Researcher: How does a binder grip a surface where acidic side chains, which prefer water, lie among greasy patches that avoid it? That is the problem at this largely helical site on a MafI family immunity protein from Streptomycetaceae.

The target is: MARPCSPPCREIVSMPAAYPSLTRALAEALVDVLWFIDGCEDEQMDPDDAVKVLEGVAYIVSNLSREQRDEFLDLLGTMAREEADPSRRAFLEEFPDDFGLVEDAV

The starting nanobody is: QLQLVESGGGLVQPGGSLRLSCEASGFFAGLRRVGWYRQAPGKQRELVAFITSGGSTTYADSVKGRFTISRDNAKNTVYLQMNSLRPEDTAIYYCAKSLRFSSPPGSGRLLYWGKGTPVTVSS

Modeller: Every structure and outcome here is computed, so better and worse refer to predictions rather than measured affinities. Numbering runs sequentially along each chain, with no antibody scheme. Each round is compared with the parent, the best design so far.

Researcher: Binder Leu110, in CDR3, rests against target Met45 and Pro47, and its backbone hydrogen-bonds to Asp42. Can the Leu110Ile variant out-bind the parent?

Modeller: No, it is predicted to fall far short. No reliable pose emerges, so there are no new contacts to read. Isoleucine is similarly greasy, but branching next to the backbone may not suit this loop.

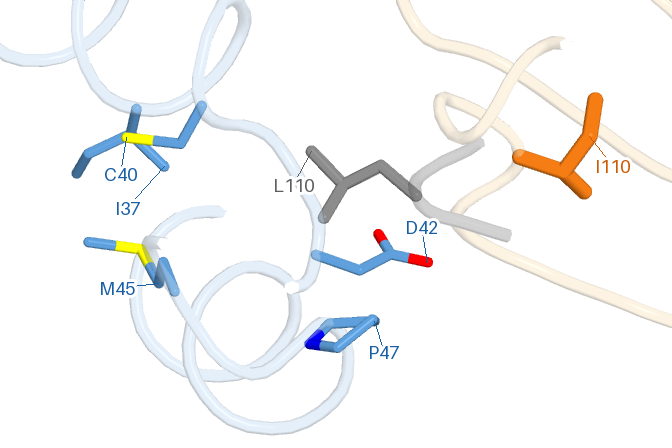
Leu110Ile is shown with the old side chain gray, the new one orange, and target residues, including Asp42, Met45 and Pro47, blue. Throughout, dashed lines are the polar contacts of just the one model drawn; the text follows the consensus of the predictions, so the two can differ.

Researcher: Binder Gly30, in CDR1, has no consistent contact with the target. What happens to binding with Gly30Asn?

Modeller: Predicted binding goes up, and this becomes the parent. Asn30 lies against target Asp98 and hydrogen-bonds to both its backbone and its side chain. Binder Arg32 also gains salt bridges to target Glu94 and Asp98. A neutral hydrogen-bond donor probably helps anchor the loop among these acids.

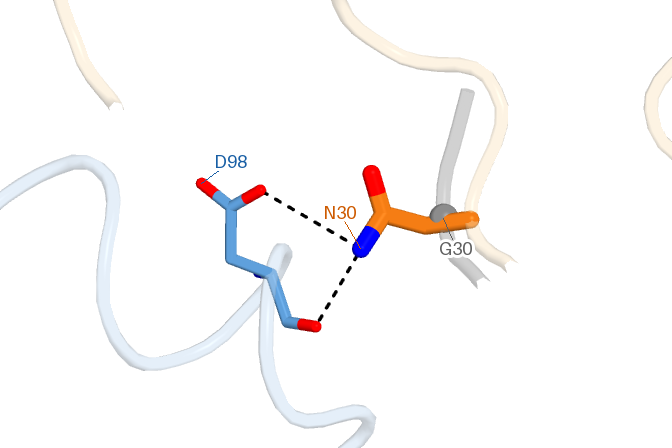
Gly30Asn is shown beside target Asp98.

Researcher: Does Asn30Asp, replacing that new partner of target Asp98, make the association less stable?

Modeller: Yes, the modelled association is far less stable, so Asn30 stays. Aspartate has nearly the same shape, but it cannot donate those hydrogen bonds, and its negative charge sits close to target Asp98. Repulsion likely adds to the loss.

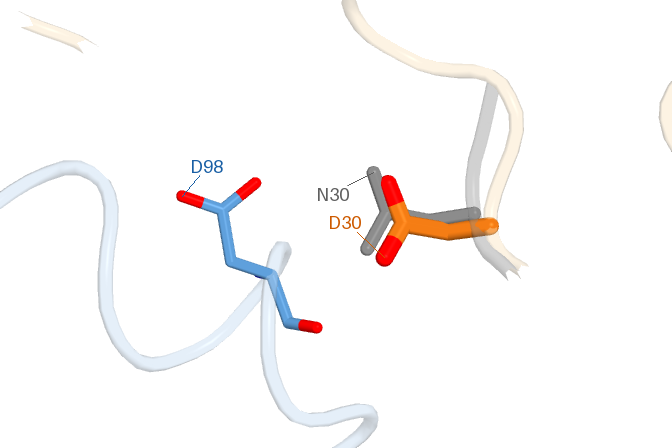
Asn30Asp is shown beside target Asp98.

Researcher: Binder Phe28, in CDR1, nestles among target Leu54, Glu55, Ala58, Asp98 and Phe99, with a backbone hydrogen bond to Glu55. Can Phe28Asp beat the parent?

Modeller: No, predicted binding is far weaker, with no dependable pose. The likely cost is exchanging a large nonpolar ring for a small charge in a greasy patch already bordered by acids.

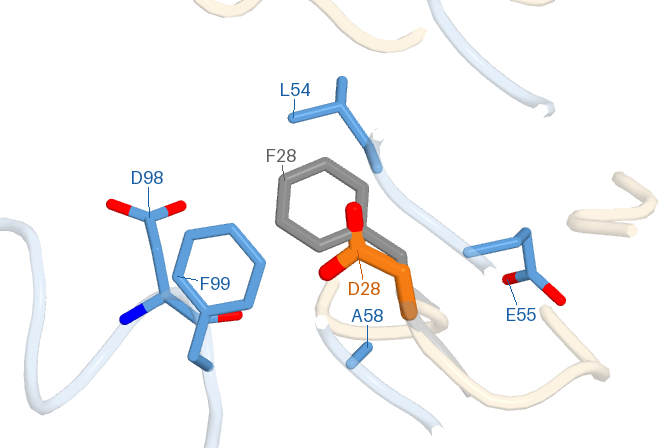
Phe28Asp is overlaid on the parent's pose, among target Leu54, Glu55, Ala58, Asp98 and Phe99.

Researcher: Binder Phe101, in CDR3, touches target Phe91, Glu94, Phe95, Asp98 and Phe99, while its backbone bonds to Asp38. What does Phe101Leu do to binding?

Modeller: It is expected to rise, and the edit is carried forward. Leu101 keeps all those contacts except Phe99, and binder Ser102 now meets target Phe91. A smaller hydrophobic side chain may let this stretch of loop settle more comfortably.

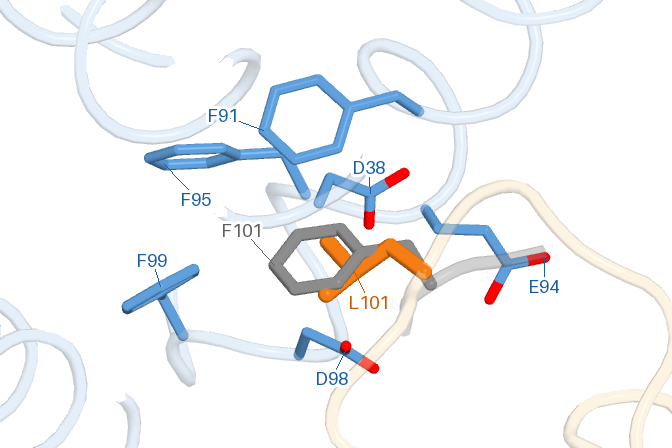
Phe101Leu is shown with target Asp38, Phe91, Glu94, Phe95, Asp98 and Phe99.

Researcher: Binder Gly26, in CDR1, grazes target Glu55, and binder Arg109, in CDR3, forms a salt bridge with target Glu41. Does Gly26Asp + Arg109Lys destabilize the complex?

Modeller: Yes, greatly, in the prediction. Lys109 keeps the bridge, while Asp26 finds no lasting partner. Binder Tyr112 gains contact with target Asp48, but binder Leu2 and Phe27 lose contacts around target Glu55 and Ala58. That suggests a disturbance near position 26, though the two edits cannot be separated here.

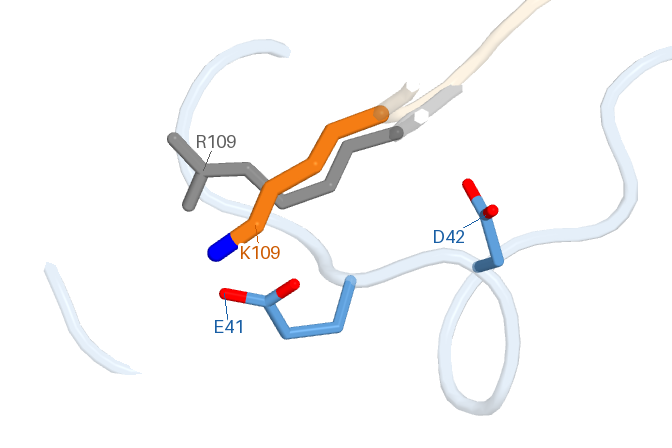
Arg109Lys is shown near target Glu41 and Asp42.

Researcher: Binder Phe27, in CDR1, leans on target Ala58 and Tyr59, and its backbone bonds to Glu55. Can Phe27Ile bind more tightly than the parent?

Modeller: No, its computed binding falls far short. Ile27 still touches Ala58 and Tyr59, but the backbones of binder residues 27 and 28 both lose their hydrogen bonds to target Glu55, and binder Leu2 no longer packs there. The ring may help position this whole segment.

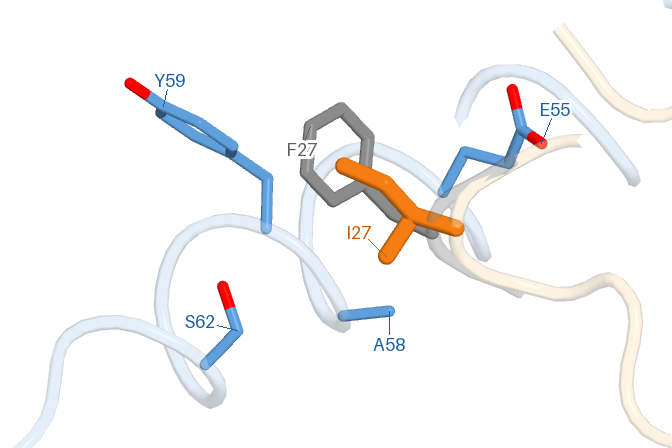
Phe27Ile is shown with target Glu55, Ala58, Tyr59 and Ser62.

Researcher: What happens with Gly26Asn alone, at the binder glycine that brushes target Glu55?

Modeller: Predicted binding drops sharply, and the pose is uncertain. Both variants that replace this glycine fare badly, and asparagine is neutral, so charge cannot be the whole explanation. The loop may need glycine's small size or backbone freedom.

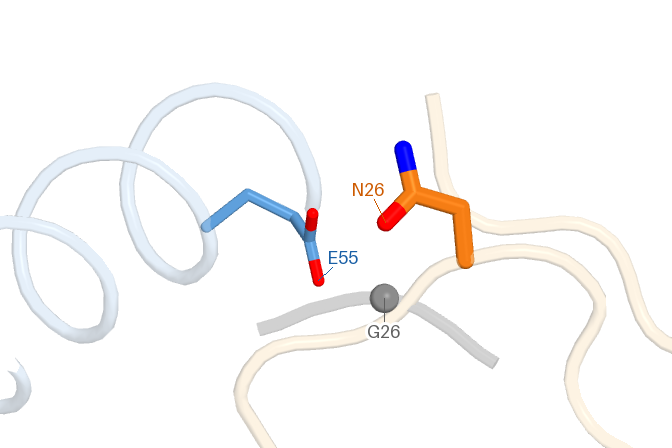
Gly26Asn is overlaid on the parent's pose beside target Glu55.

Researcher: Binder Ser102, in CDR3, hydrogen-bonds to target Asp38 through both backbone and side chain, and touches Phe91. Does Ser102Phe loosen the association?

Modeller: Yes, it is modelled as far less stable, without a trustworthy pose. Phenylalanine removes the hydroxyl that bonds to the acid, and its ring probably crowds the site.

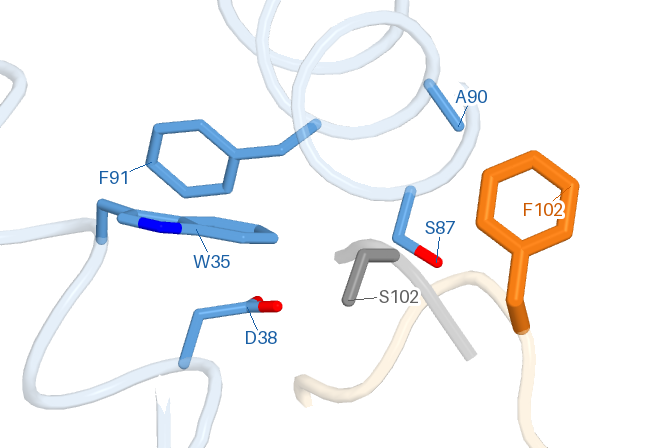
Ser102Phe is overlaid on the parent's pose near target Trp35, Asp38 and Phe91.

Researcher: Binder Val34, in CDR1, has no regular target partner, while binder Arg109 still pairs with target Glu41. Can Val34Met + Arg109Ser out-bind the parent?

Modeller: Yes, it is predicted to, and both edits join the parent. Met34 makes no steady contact either, Ser109 hydrogen-bonds to Glu41 in place of the salt bridge, and binder Leu110 loses touch with target Pro47. These contacts don't explain the gain, and neither edit can take the credit alone.

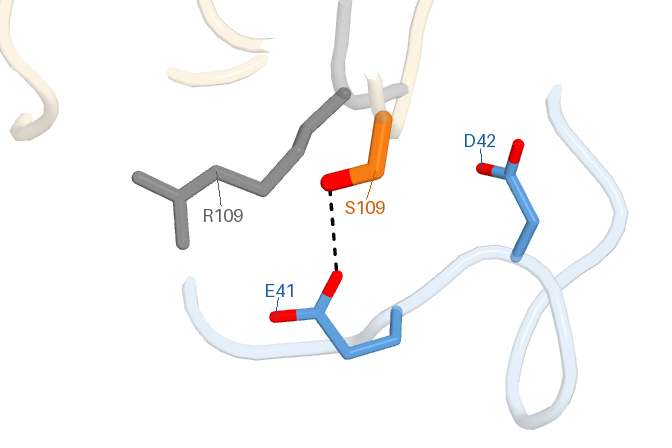
Arg109Ser is shown near target Glu41 and Asp42.

Researcher: Binder Arg100, in CDR3, bonds to the backbones of target Asp38 and Cys40 and forms a salt bridge with Glu41. What happens to binding with Arg100Ser?

Modeller: It is expected to stay put, so the parent is kept. Ser100 bonds to the backbone and side chain of Asp38. Binder Leu110 gains packing against target Glu41 and Pro47 but loses its bond to Asp42, among other shifts. The gains and losses may roughly cancel.

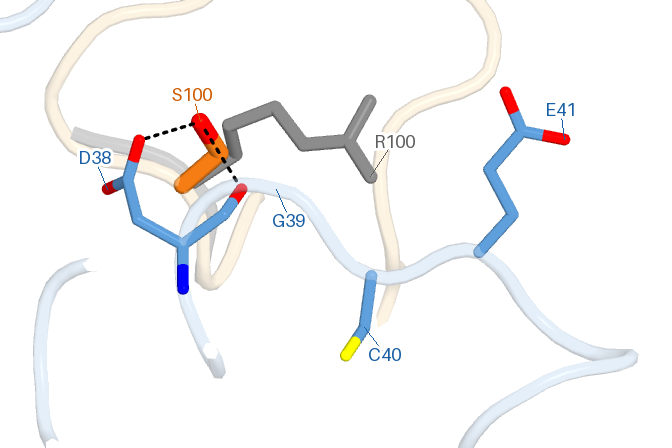
Arg100Ser is shown with target Asp38, Gly39, Cys40 and Glu41.

Researcher: Binder Leu99, in CDR3, sits against target Pro47, Val51 and Leu54. Does Leu99Asp make the complex less stable?

Modeller: Yes, predicted stability falls steeply, and no convincing pose remains. All three target partners are nonpolar, so a carboxylate there would probably shed water with nothing to compensate.

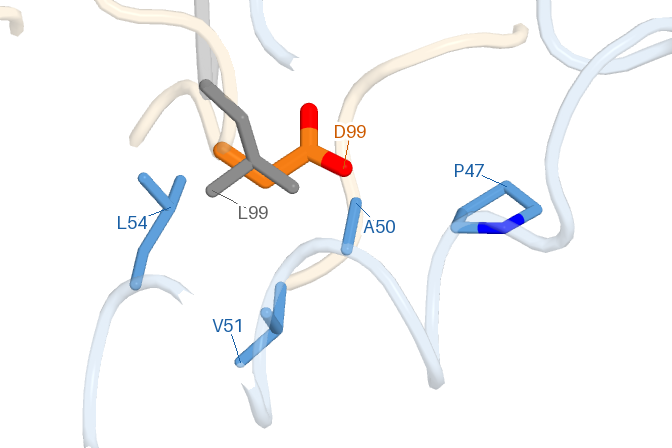
Leu99Asp is overlaid on the parent's pose by target Pro47, Ala50, Val51 and Leu54.

Researcher: Binder Asn30 still bonds to the backbone and side chain of target Asp98. Can Asn30His improve on the parent?

Modeller: No, modelled binding is far weaker. His30 rests on target Gly100 and makes neither bond. Binder framework residues Gln1 and Leu2 also lose their backbone bonds to target Glu55. The bulkier ring seems unable to reproduce the amide's geometry.

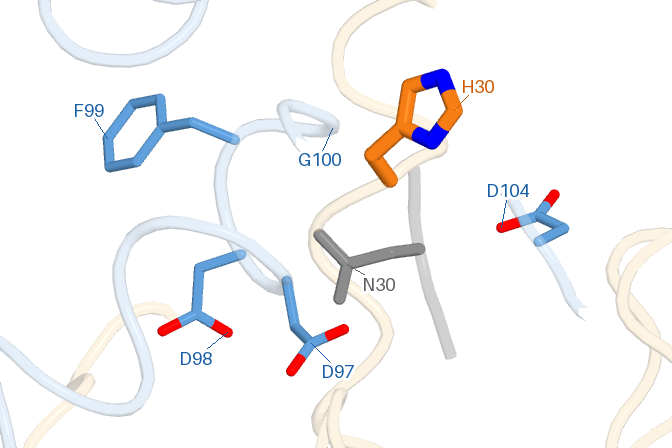
Asn30His is shown near target Asp97, Asp98, Phe99 and Gly100.

Researcher: Binder Arg33, in CDR1, forms salt bridges with target Glu94 and Asp98. How does binding respond to Arg33Asn?

Modeller: It is predicted to go down a long way. Asn33 has no stable target contact, and binder Asn30 loses its bond to the Asp98 side chain. This acidic cluster apparently needs arginine's reach, its charge, or both.

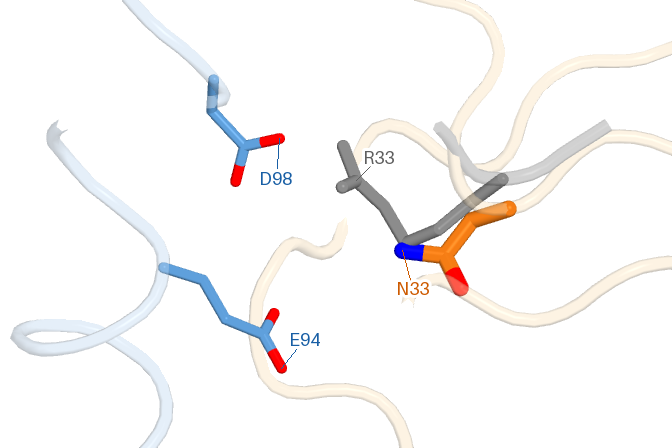
Arg33Asn is shown with target Glu94 and Asp98.

Researcher: Binder Leu101 now touches target Phe91, Glu94 and Asp98, with its backbone bonded to Asp38. Does Leu101Trp weaken the association?

Modeller: Yes, the computed association is less stable. Trp101 keeps the backbone bond, lies against Asp38 and Phe91, and adds a hydrogen bond to Asp98. However, binder Ser102 loses its packing with target Trp35 and Phe91. The large ring may make its contacts at its neighbour's expense.

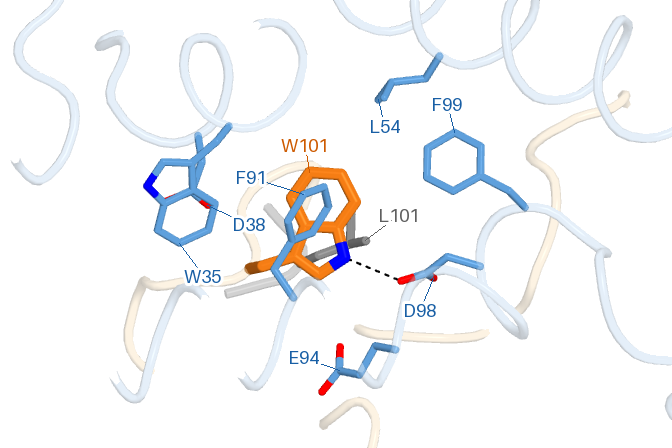
Leu101Trp is shown among target Trp35, Asp38, Phe91, Glu94 and Asp98.

Researcher: Binder Leu110 now lies against target Asp38 and Met45, with its backbone bonded to Asp42. Can Leu110Arg out-bind the parent?

Modeller: No, the prediction puts it far behind. Arg110 forms a salt bridge with target Asp42 and bonds to the backbones of Ile37 and Cys40. Yet binder Asn30, Arg33 and Leu99 all lose contacts, and binder Arg100 ends up near the like-charged target Arg3. Satisfying the new arginine may pull the wider interface out of alignment.

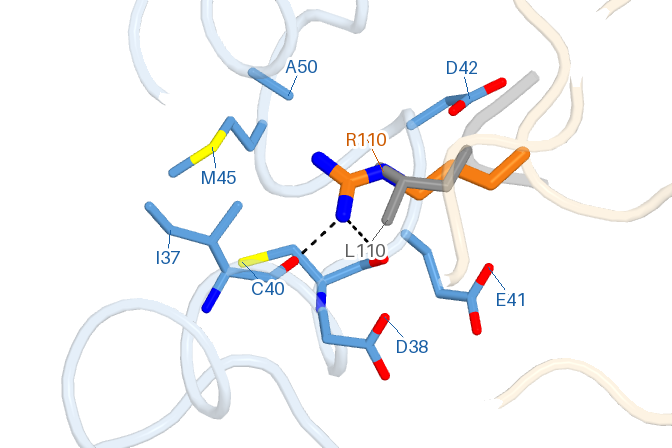
Leu110Arg is shown with target Ile37, Asp38, Cys40, Asp42 and Met45.

Researcher: Binder Arg100 still holds target Glu41 and the backbones of Asp38 and Cys40. What happens with Arg100Asn?

Modeller: Predicted binding stays about level, and the parent stands. Asn100 keeps both backbone bonds without the salt bridge, while nearby contacts rearrange. Together with the serine result, this suggests that hydrogen bonding can suffice here without a positive charge.

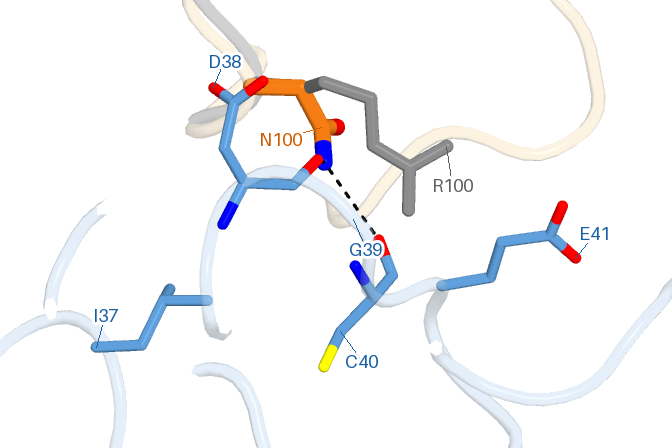
Arg100Asn is shown near target Asp38, Cys40 and Glu41.

Researcher: Leu101Phe restores the binder's original residue where leucine meets target Phe91, Glu94, Asp98 and Asp38. Does it make the association less stable?

Modeller: Yes, modelled stability falls, so leucine stays. Phe101 has the same partners, but binder Ser102 loses its packing with target Trp35 and Phe91 and its backbone bond to Asp38. As with tryptophan, a ring here seems to unseat the next residue.

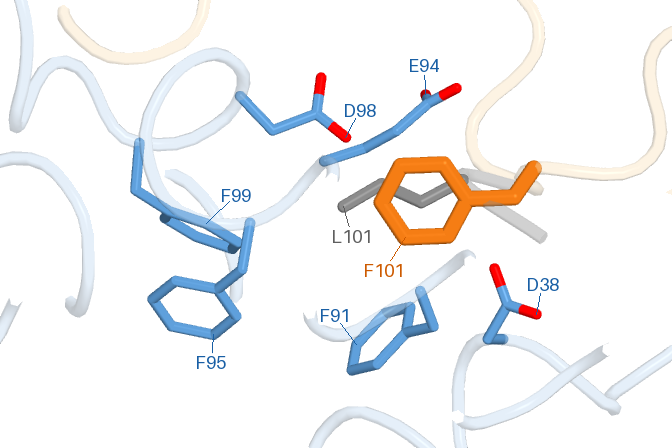
Leu101Phe is shown among target Asp38, Phe91, Glu94 and Asp98.

Researcher: Binder Arg33 bridges target Glu94 and Asp98, while binder Ser102 bonds to target Asp38 and touches Trp35 and Phe91. Can Arg33Tyr + Ser102His beat the parent?

Modeller: No, it is predicted to bind far more weakly, with no clear pose. Losing the charge at 33 and adding bulk at 102 both echo earlier setbacks, so either or both could be responsible.

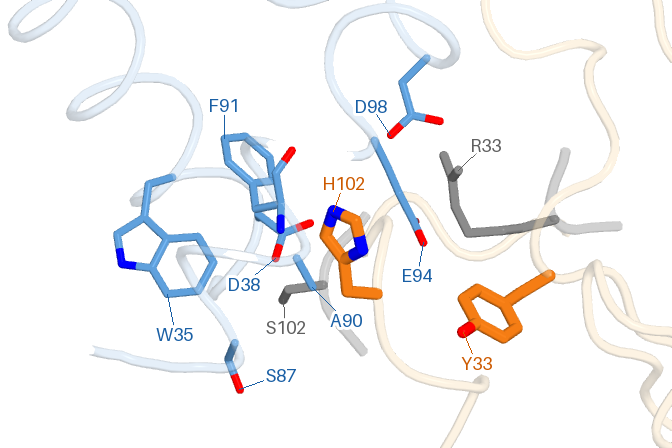
Arg33Tyr + Ser102His is shown with target Trp35, Asp38, Phe91, Glu94 and Asp98.

Researcher: Which design comes out best overall?

Modeller: The one carrying Gly30Asn + Val34Met + Phe101Leu + Arg109Ser. Its predicted binding is far better than the starting nanobody's, and its interface is modelled with confidence.

Its sequence is: QLQLVESGGGLVQPGGSLRLSCEASGFFANLRRMGWYRQAPGKQRELVAFITSGGSTTYADSVKGRFTISRDNAKNTVYLQMNSLRPEDTAIYYCAKSLRLSSPPGSGSLLYWGKGTPVTVSS

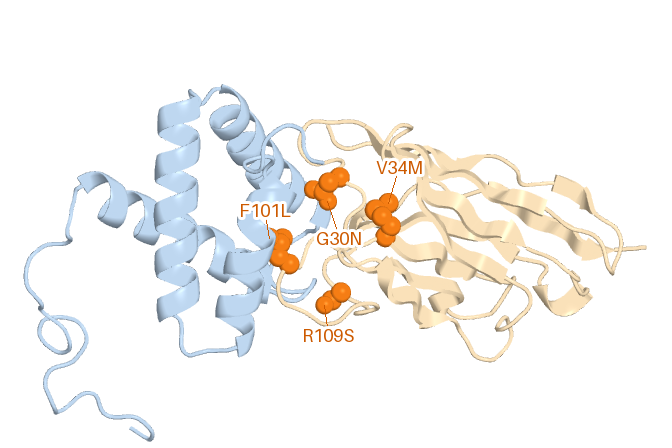
The whole final complex shows the target in pale blue and the binder in pale orange, with side chains that differ from the start as orange spheres.

Researcher: So what does this target want from a binder?

Modeller: The predictions favor nonpolar side chains of particular shapes on its greasy patches. Binder Phe27 covers target Tyr59, binder Phe28 and Leu99 share target Leu54, and binder Leu110 meets target Met45. At binder position 101, against target Phe91, leucine is preferred to phenylalanine or tryptophan.

For the acids, they favor well-placed donors: binder Asn30, Arg32 and Arg33 around target Glu94 and Asp98, and a small hydroxyl at binder Ser102 for target Asp38. Positive charge is not needed everywhere, since binder position 100 tolerates serine or asparagine, and Ser109 serves alongside Met34.

They argue against acids at binder positions 28, 30 and 99, replacing Gly26 or Arg33, and rings at 30, 101 or 102. Even isoleucine is disfavored at 27 and 110, as is a new salt bridge from 110 that comes with losses across the rest of the interface.